# Substitutions in a helical minibinder against a bacterial transporter

The starting design was a 66-residue minibinder that laid two helices against a bacterial transporter, or possibly one domain of it. All structures described here were modelled, and every effect on binding comes from a calculation on the interface rather than from an experiment.

Target sequence: MSFPKQIFLLFFFISGSTQVFGASFPVLPEVQVYHTVGSRGSNYSTGALGLSLHLYDEPTGPGRYLHLLALSIPAKTAAWKSRVGDLFLSENGTGFEIGVHDQWVSPSGKGATLSLRKIQWPKVRQGDTDTGEATSDILHMGWSWISGTPIITVWLMGLDIATLNLPHDRKLEMQFALGMRTAF

Starting design: DRKKELYAIKRILKALLRRLRSRLEKEAEEAKKKGDRERVEDLREQIKQLDIFDFYIDIFFDFIME

Predicted complex (target, then binder):
């Protein structure tokens, strides 16, 4: 079972409660790269590409962003093998993410993200049995911060609660994600 | 204001997690009736993971509200 549709409504509620209508809405590209490890043995890297919609009309300070991202999980980076025993990828995973990100400018450059990800896992093996496709719903609650020594980097990290919806089973685990996003 | 918004979001997330938890508990009870001990233990582990994440929600929102 997927996460309830009400989580999507939460993101639209957050977007609508921000008083940004009537201001310019810059739309910027967003790129993220992050790695995920799960408490039940999942281990994979994600590339994310999409758009960041500025919801907060702030000339000089922190903003609120709605991001819409397409996700790719290269099969070569995925390693759910013997520790989990359940998931092997022979083809790249794909998905999408919707999230809201608040970024404070000063003093820390810190930020916070709430995201919902949906991932399709092709060609999944559970134990010794090929189960075909599976899906995941992932709720991510994370942090970001800016580091500028020696290179400006926007770091992301956070904890996720994730489902794995198999044809004959459903699993749930916590995951930890760490990575980087574009500095906008 | 911002604190009221964040508190409302936190409550909504907690309510959604409580629904997921209740569903897992019902599934564990059904598996127990069928005598599927392996599935009962797997579902109890999933509930534990959900409870840890529920605690993380408290820490996360405490940090961003200050």

The binder's first helix followed the target's N-terminal segment, where binder Ile9, Ile12, Leu16 and Leu20 covered target Phe3, Pro4, Ile7, Leu10 and Ile14. The second helix crossed the target's strands. Toward one end, binder Asp42, Gln46 and Gln49 made polar contacts around target Ser39, Arg40 and the Arg170–Met174 strand. Farther along, binder Phe53, Tyr56 and Phe60 lay on a largely hydrophobic surface around target Met141.

Each mutant was built on and compared with the reference, meaning the best design up to that point. Substitutions always refer to binder residues.

## Gln49→Ala

This mutant was predicted to bind more weakly than the starting design. In the second helix, Gln49 had hydrogen-bonded to target Ser39 and the backbone of Met174 while resting against Glu173. Alanine only grazed target Ile161, Leu172 and Met174. A methyl side chain cannot form hydrogen bonds, which probably explains the loss.

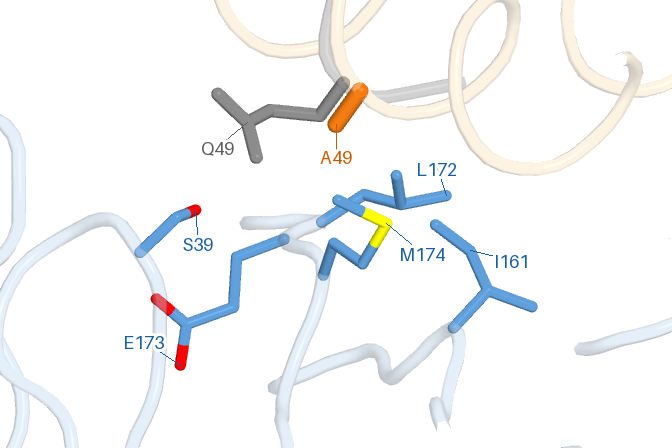
Gln49→Ala beside target Ser39, Glu173 and Met174, with the old side chain gray, the new one orange and target residues blue. Here and below, any dashes link polar atoms that lie close in one sampled model; some don't hold up in repeat predictions, and the text doesn't count them.

## Leu16→Arg/Glu45→Val

Predicted binding was much weaker with this pair. Leu16, in the first helix, had packed against target Pro4 and Ile7, whereas arginine found no lasting partner. In the second helix, Glu45 had only brushed target Arg40, and valine made no stable contact. Binder Gln49 also lost its bond to the target's Met174 backbone. Putting a charge on a nonpolar patch is a plausible cause, although neither substitution was tried alone.

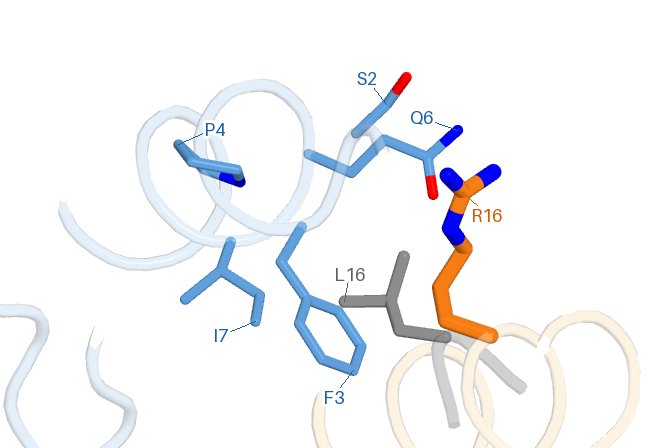
Leu16→Arg near target Phe3, Pro4 and Ile7.

## Glu27→Tyr/Gln49→Thr

The double mutant was predicted to bind far more weakly. Glu27, in the first helix, had formed a salt bridge with target Arg170, and tyrosine replaced it with no steady contact. Thr49 lay against target Leu172, Glu173 and Met174 but lacked the glutamine's hydrogen bonds. Polar contacts thus disappeared at both sites, and either loss could have contributed.

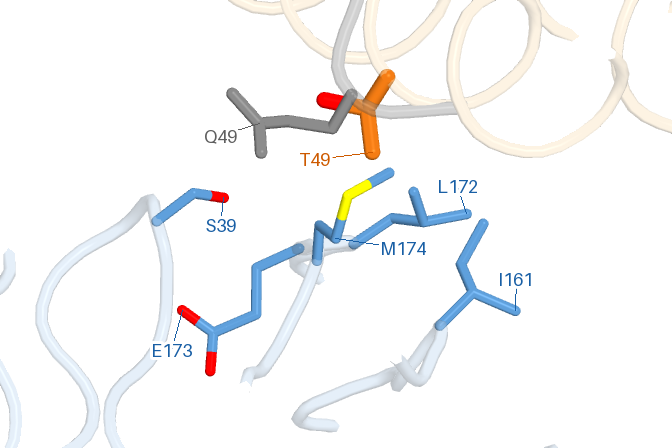
Gln49→Thr among target Ser39, Leu172, Glu173 and Met174.

## Asp42→Pro/Leu50→Tyr

These substitutions gave much weaker predicted binding, and the mutant could not be placed reliably on the target. Asp42 had formed a salt bridge with target Arg40, despite lying near the like-charged Asp169. Leu50 had packed against target Ile161 and Leu172. Proline may have disrupted the second helix, or tyrosine may have fitted poorly into a nonpolar site, but the uncertain model left both ideas untested.

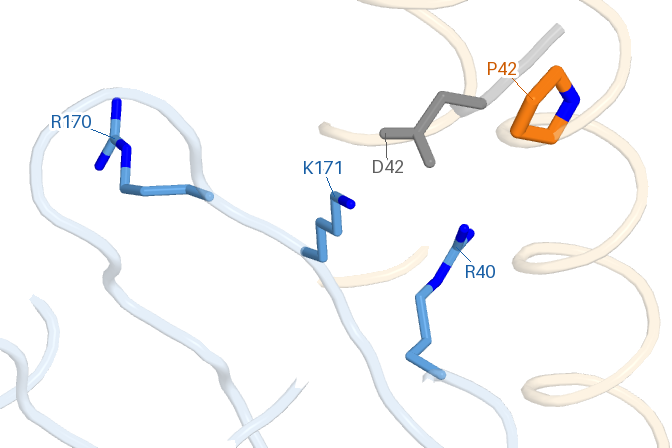
Asp42→Pro near target Arg40, Arg170 and Lys171.

## Gln49→Asp

Aspartate at position 49 was predicted to bind more tightly, and this mutant became the reference. It kept the hydrogen bonds to target Ser39 and the Met174 backbone, while its packing shifted from Glu173 to Met174. A short carboxylate may accept those bonds with less loss of flexibility than glutamine. The positive charge of nearby target Arg40 might also help, though no salt bridge appeared between them.

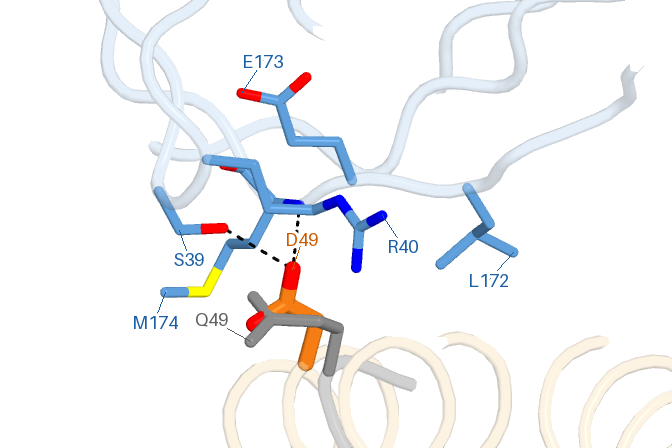
Gln49→Asp beside target Ser39, Arg40 and Met174.

## Glu41→Ala

Predicted binding was essentially unchanged, so the reference kept Glu41. Neither side chain made a steady contact with the target from this position early in the second helix. Removing the charge apparently cost the interface little.

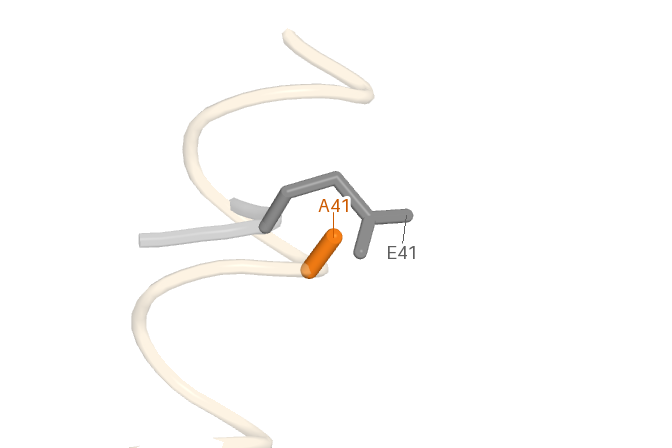
Glu41→Ala, with no target residue close enough to be drawn.

## Gln46→Phe

The phenylalanine mutant was predicted to bind much more weakly, and its placement on the target was uncertain. From the second helix, Gln46 had rested against target Arg40, Lys171 and Leu172 and hydrogen-bonded to the Leu172 backbone. A phenyl ring cannot supply that bond and may be too bulky here, though the model was too doubtful to show this.

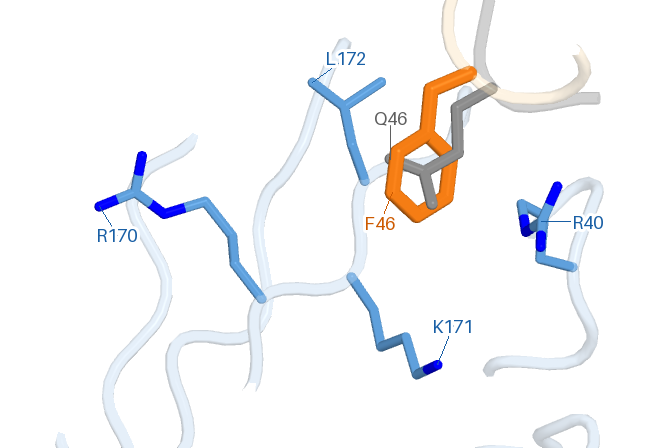
Gln46→Phe near target Arg40, Lys171 and Leu172.

## Phe53→Trp

Tryptophan left predicted binding about the same and was not carried forward. Phe53, midway along the second helix, had covered target Leu139, Met141, Leu159, Asp160, Ile161 and Met174. The larger ring covered the same residues and added a hydrogen bond to the Leu159 backbone, while binder Phe61 lost contact with target Met141. The site seemed to accommodate either aromatic, and the added bond brought no net gain.

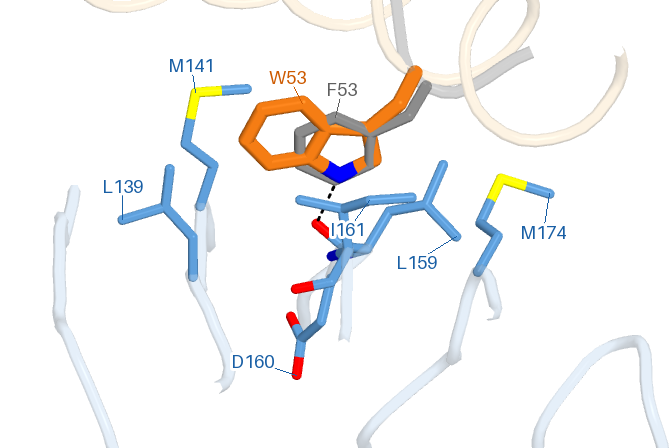
Phe53→Trp against target Leu139, Met141, Leu159, Ile161 and Met174.

## Phe53→Val

With valine at the same position, the design was predicted to bind more weakly. The small side chain reached only target Ile161 and Met174, giving up Leu139, Met141, Leu159 and Asp160. New packing of binder Phe63 against target Lys110 and Ala112 evidently did not compensate. Together with the tryptophan result, this suggested that the site needs a broad side chain as well as a hydrophobic one.

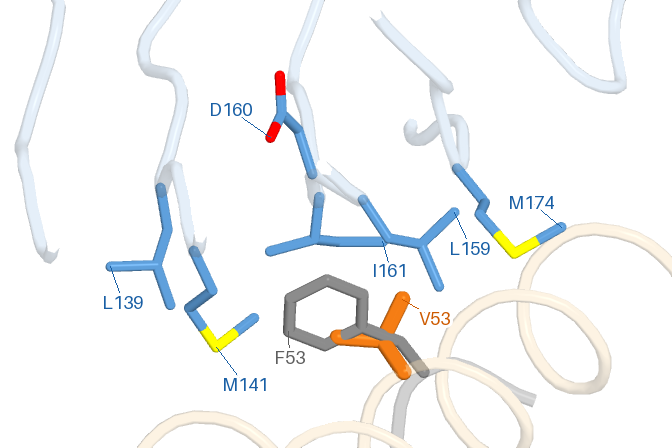
Phe53→Val facing target Met141, Leu159, Ile161 and Met174.

## Asp49→Phe/Ile52→Tyr

This mutant was predicted to bind far more weakly than the reference. Phe49 still touched target Ser39 and Met174, but without the aspartate's hydrogen bonds. One helical turn away, Tyr52 packed against target Met174 as isoleucine had. The missing bonds offer the likelier explanation, although a cost from the tyrosine cannot be excluded.

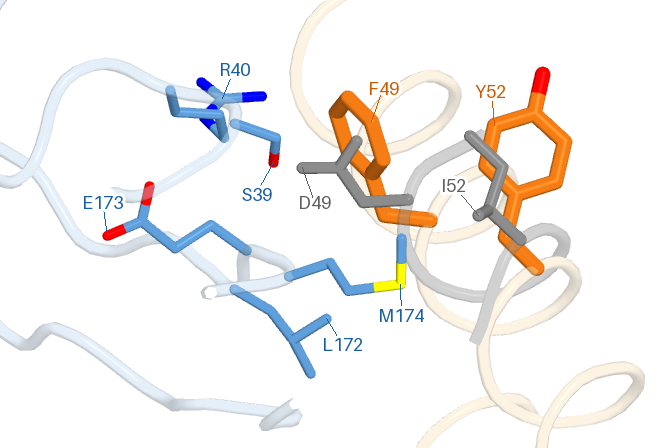
Asp49→Phe/Ile52→Tyr near target Ser39, Glu173 and Met174.

## Asp49→Asn

Asparagine made predicted binding much weaker. It kept the hydrogen bond to target Ser39 but lost the one to the Met174 backbone, and packed against Glu173 instead. Binder Gln46 also lost its bond to the target's Leu172 backbone. Asparagine is nearly the size of aspartate but is neutral and swaps an accepting oxygen for a donating NH2. Since the longer glutamine amide had reached the Met174 backbone, length and bonding geometry probably mattered together.

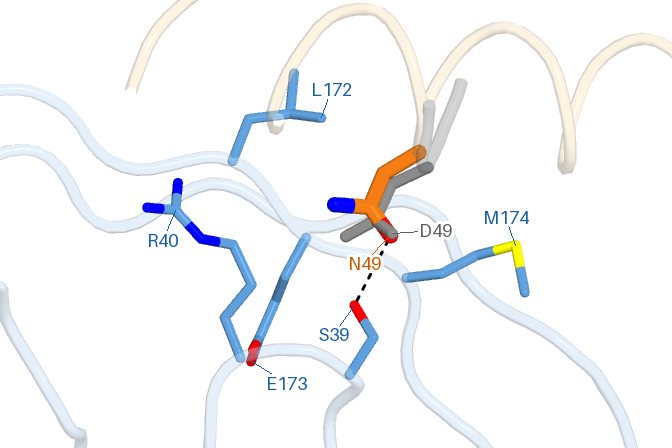
Asp49→Asn beside target Ser39, Glu173 and Met174.

## Leu50→Phe

The mutant was predicted to bind about as tightly as the reference, which retained Leu50. Phenylalanine kept the contact with target Leu172 but lost Ile161. Contacts along the first helix also shifted: binder Leu16 and Arg19 engaged target Gln6, while binder Glu5 lost its salt bridge to target Arg64. These gains and losses may have cancelled.

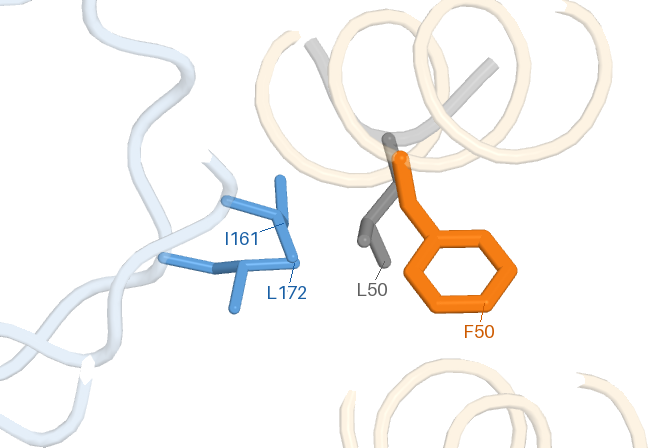
Leu50→Phe beside target Ile161 and Leu172.

## Glu38→Asp/Arg39→Tyr

Weaker binding was predicted for this pair near the start of the second helix. Glu38 had made no steady contact, and aspartate only grazed target Arg83. Binder Arg39 had sat close to that same arginine, and tyrosine removed the like-charge encounter without finding a partner. These local changes did not explain the result, though binder Leu16 and Arg19 also lost their packing against target Pro4.

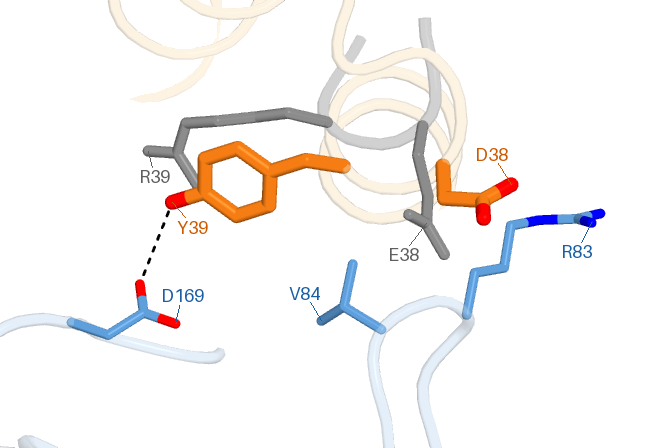
Glu38→Asp/Arg39→Tyr near target Arg83, Val84 and Asp169.

## Leu24→Phe

Phenylalanine at this first-helix position was predicted to bind more weakly. Leu24 had rested on target Met1, whereas the ring packed against target Leu172. Binder Leu13 lost contact with target Leu114, and binder Leu16 and Arg19 left target Pro4. Binder Asp42 and Glu45 gained salt bridges to target Lys171 and Arg83, respectively. The bulkier residue may have unsettled the first helix by more than those bridges could repay.

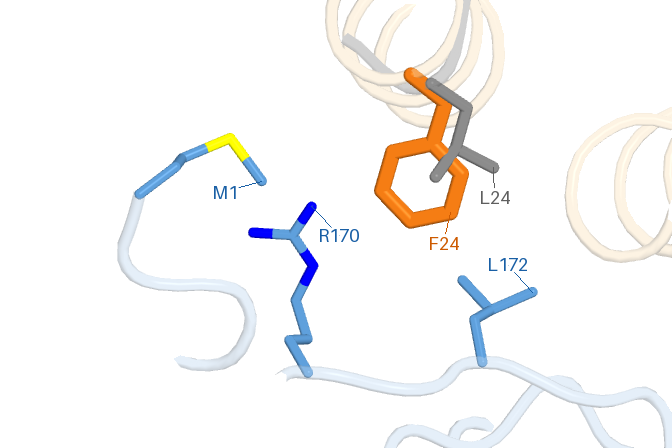
Leu24→Phe among target Met1, Arg170 and Leu172.

## Leu16→Met/Phe60→Leu

Predicted binding became far weaker with these substitutions. Met16 gave up the leucine's packing against target Pro4 and Ile7 and merely brushed Leu139. Late in the second helix, Phe60 had covered target Ala112, Met141, Gly142 and Trp143, of which leucine reached only Met141. Both substitutions preserved hydrophobic character yet reduced contact, suggesting that shape mattered, though their separate costs were unknown.

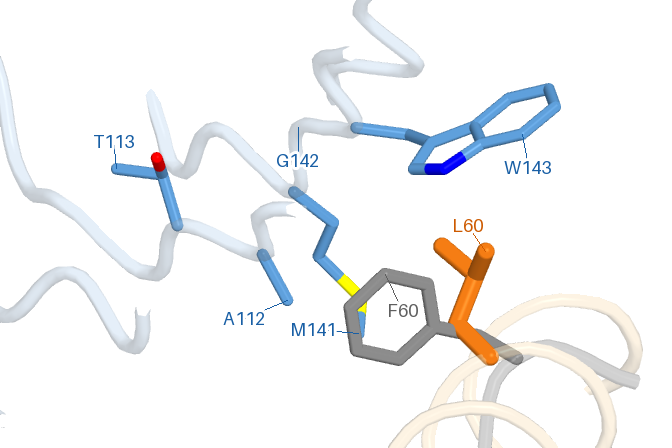
Phe60→Leu over target Ala112, Met141, Gly142 and Trp143.

## Arg23→Glu/Phe60→Trp

This pair was predicted to bind more tightly, and the mutant became the new reference. In the first helix, Arg23 had only skimmed target Met1 and Ser2, whereas glutamate packed against Met1. Trp60 kept the phenylalanine's contacts, extended to target Thr113 and Leu114, and hydrogen-bonded to the Gly142 backbone. The small side chain of target Ala112 and the lack of one at Gly142 plausibly leave room for an indole, whose NH can donate a bond. Neither substitution was tested alone, so the gain belonged to the pair.

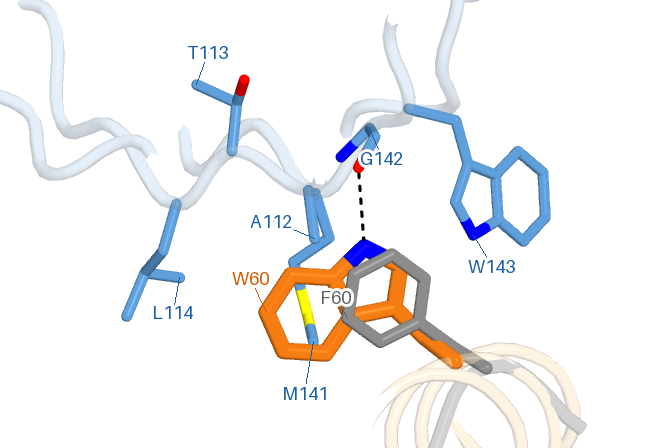
Phe60→Trp over target Ala112, Thr113, Leu114, Met141, Gly142 and Trp143.

## Glu66→Gln

Glutamine made no appreciable difference to predicted binding and was not adopted. Neither side chain held a contact with the target from the binder's C-terminal loop. Elsewhere, binder Leu16 picked up target Ile7 and binder Ile64 picked up target Trp143, without evident benefit.

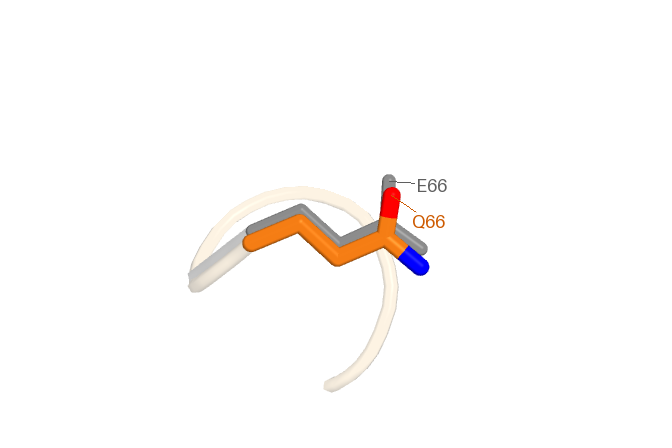
Glu66→Gln, with no target residue near enough to be shown.

## The final design

The best design carried Arg23→Glu/Gln49→Asp/Phe60→Trp. It was predicted to bind much more tightly than the starting design, and its interface was modelled with confidence.

Final design: DRKKELYAIKRILKALLRRLRSELEKEAEEAKKKGDRERVEDLREQIKDLDIFDFYIDIWFDFIME

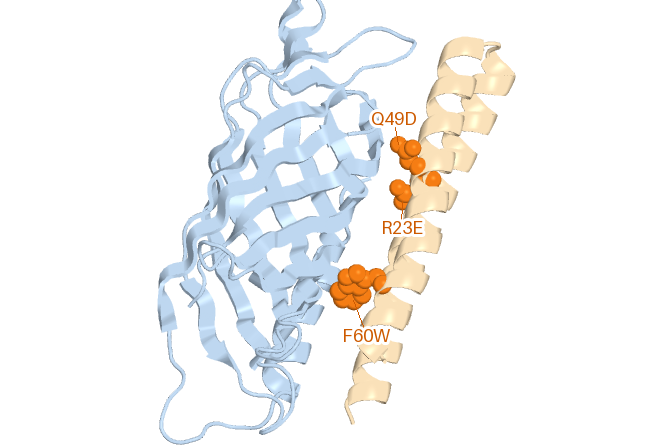
The final complex, with the target pale blue, the binder pale orange and the side chains that differ from the start shown as orange spheres.

## What the predictions favor against this target

The predictions favored broad aromatic side chains on the strands around target Met141. Binder position 53 took phenylalanine or tryptophan about equally well, while the best design had tryptophan at 60, in combination with Glu23. Position 50 accepted leucine or phenylalanine against target Leu172.

Beside that surface, the models favored precise hydrogen bonding to the target's backbone. Aspartate was the best residue tried at binder position 49, linking target Ser39 and Met174, and glutamine was preferred to phenylalanine at 46, where it bonded to target Leu172. Binder Glu27, Asp42 and Glu45 formed salt bridges with the surrounding basic residues in the final model, though their individual value was not established. On the first helix, the results supported keeping Leu16 and Leu24 by the target's N-terminal segment.

The predictions argued against a small residue at 53, phenylalanine at 24 or 46, and any residue at 49 that gave up the bond to the target's Met174 backbone, even the closely related asparagine. Proline at 42, tyrosine at 50, leucine at 60 and replacements of Leu16 fared poorly too, but only in pairs. The substitutions at 41 and 66, which had no steady target contact when tried, left predicted binding about the same.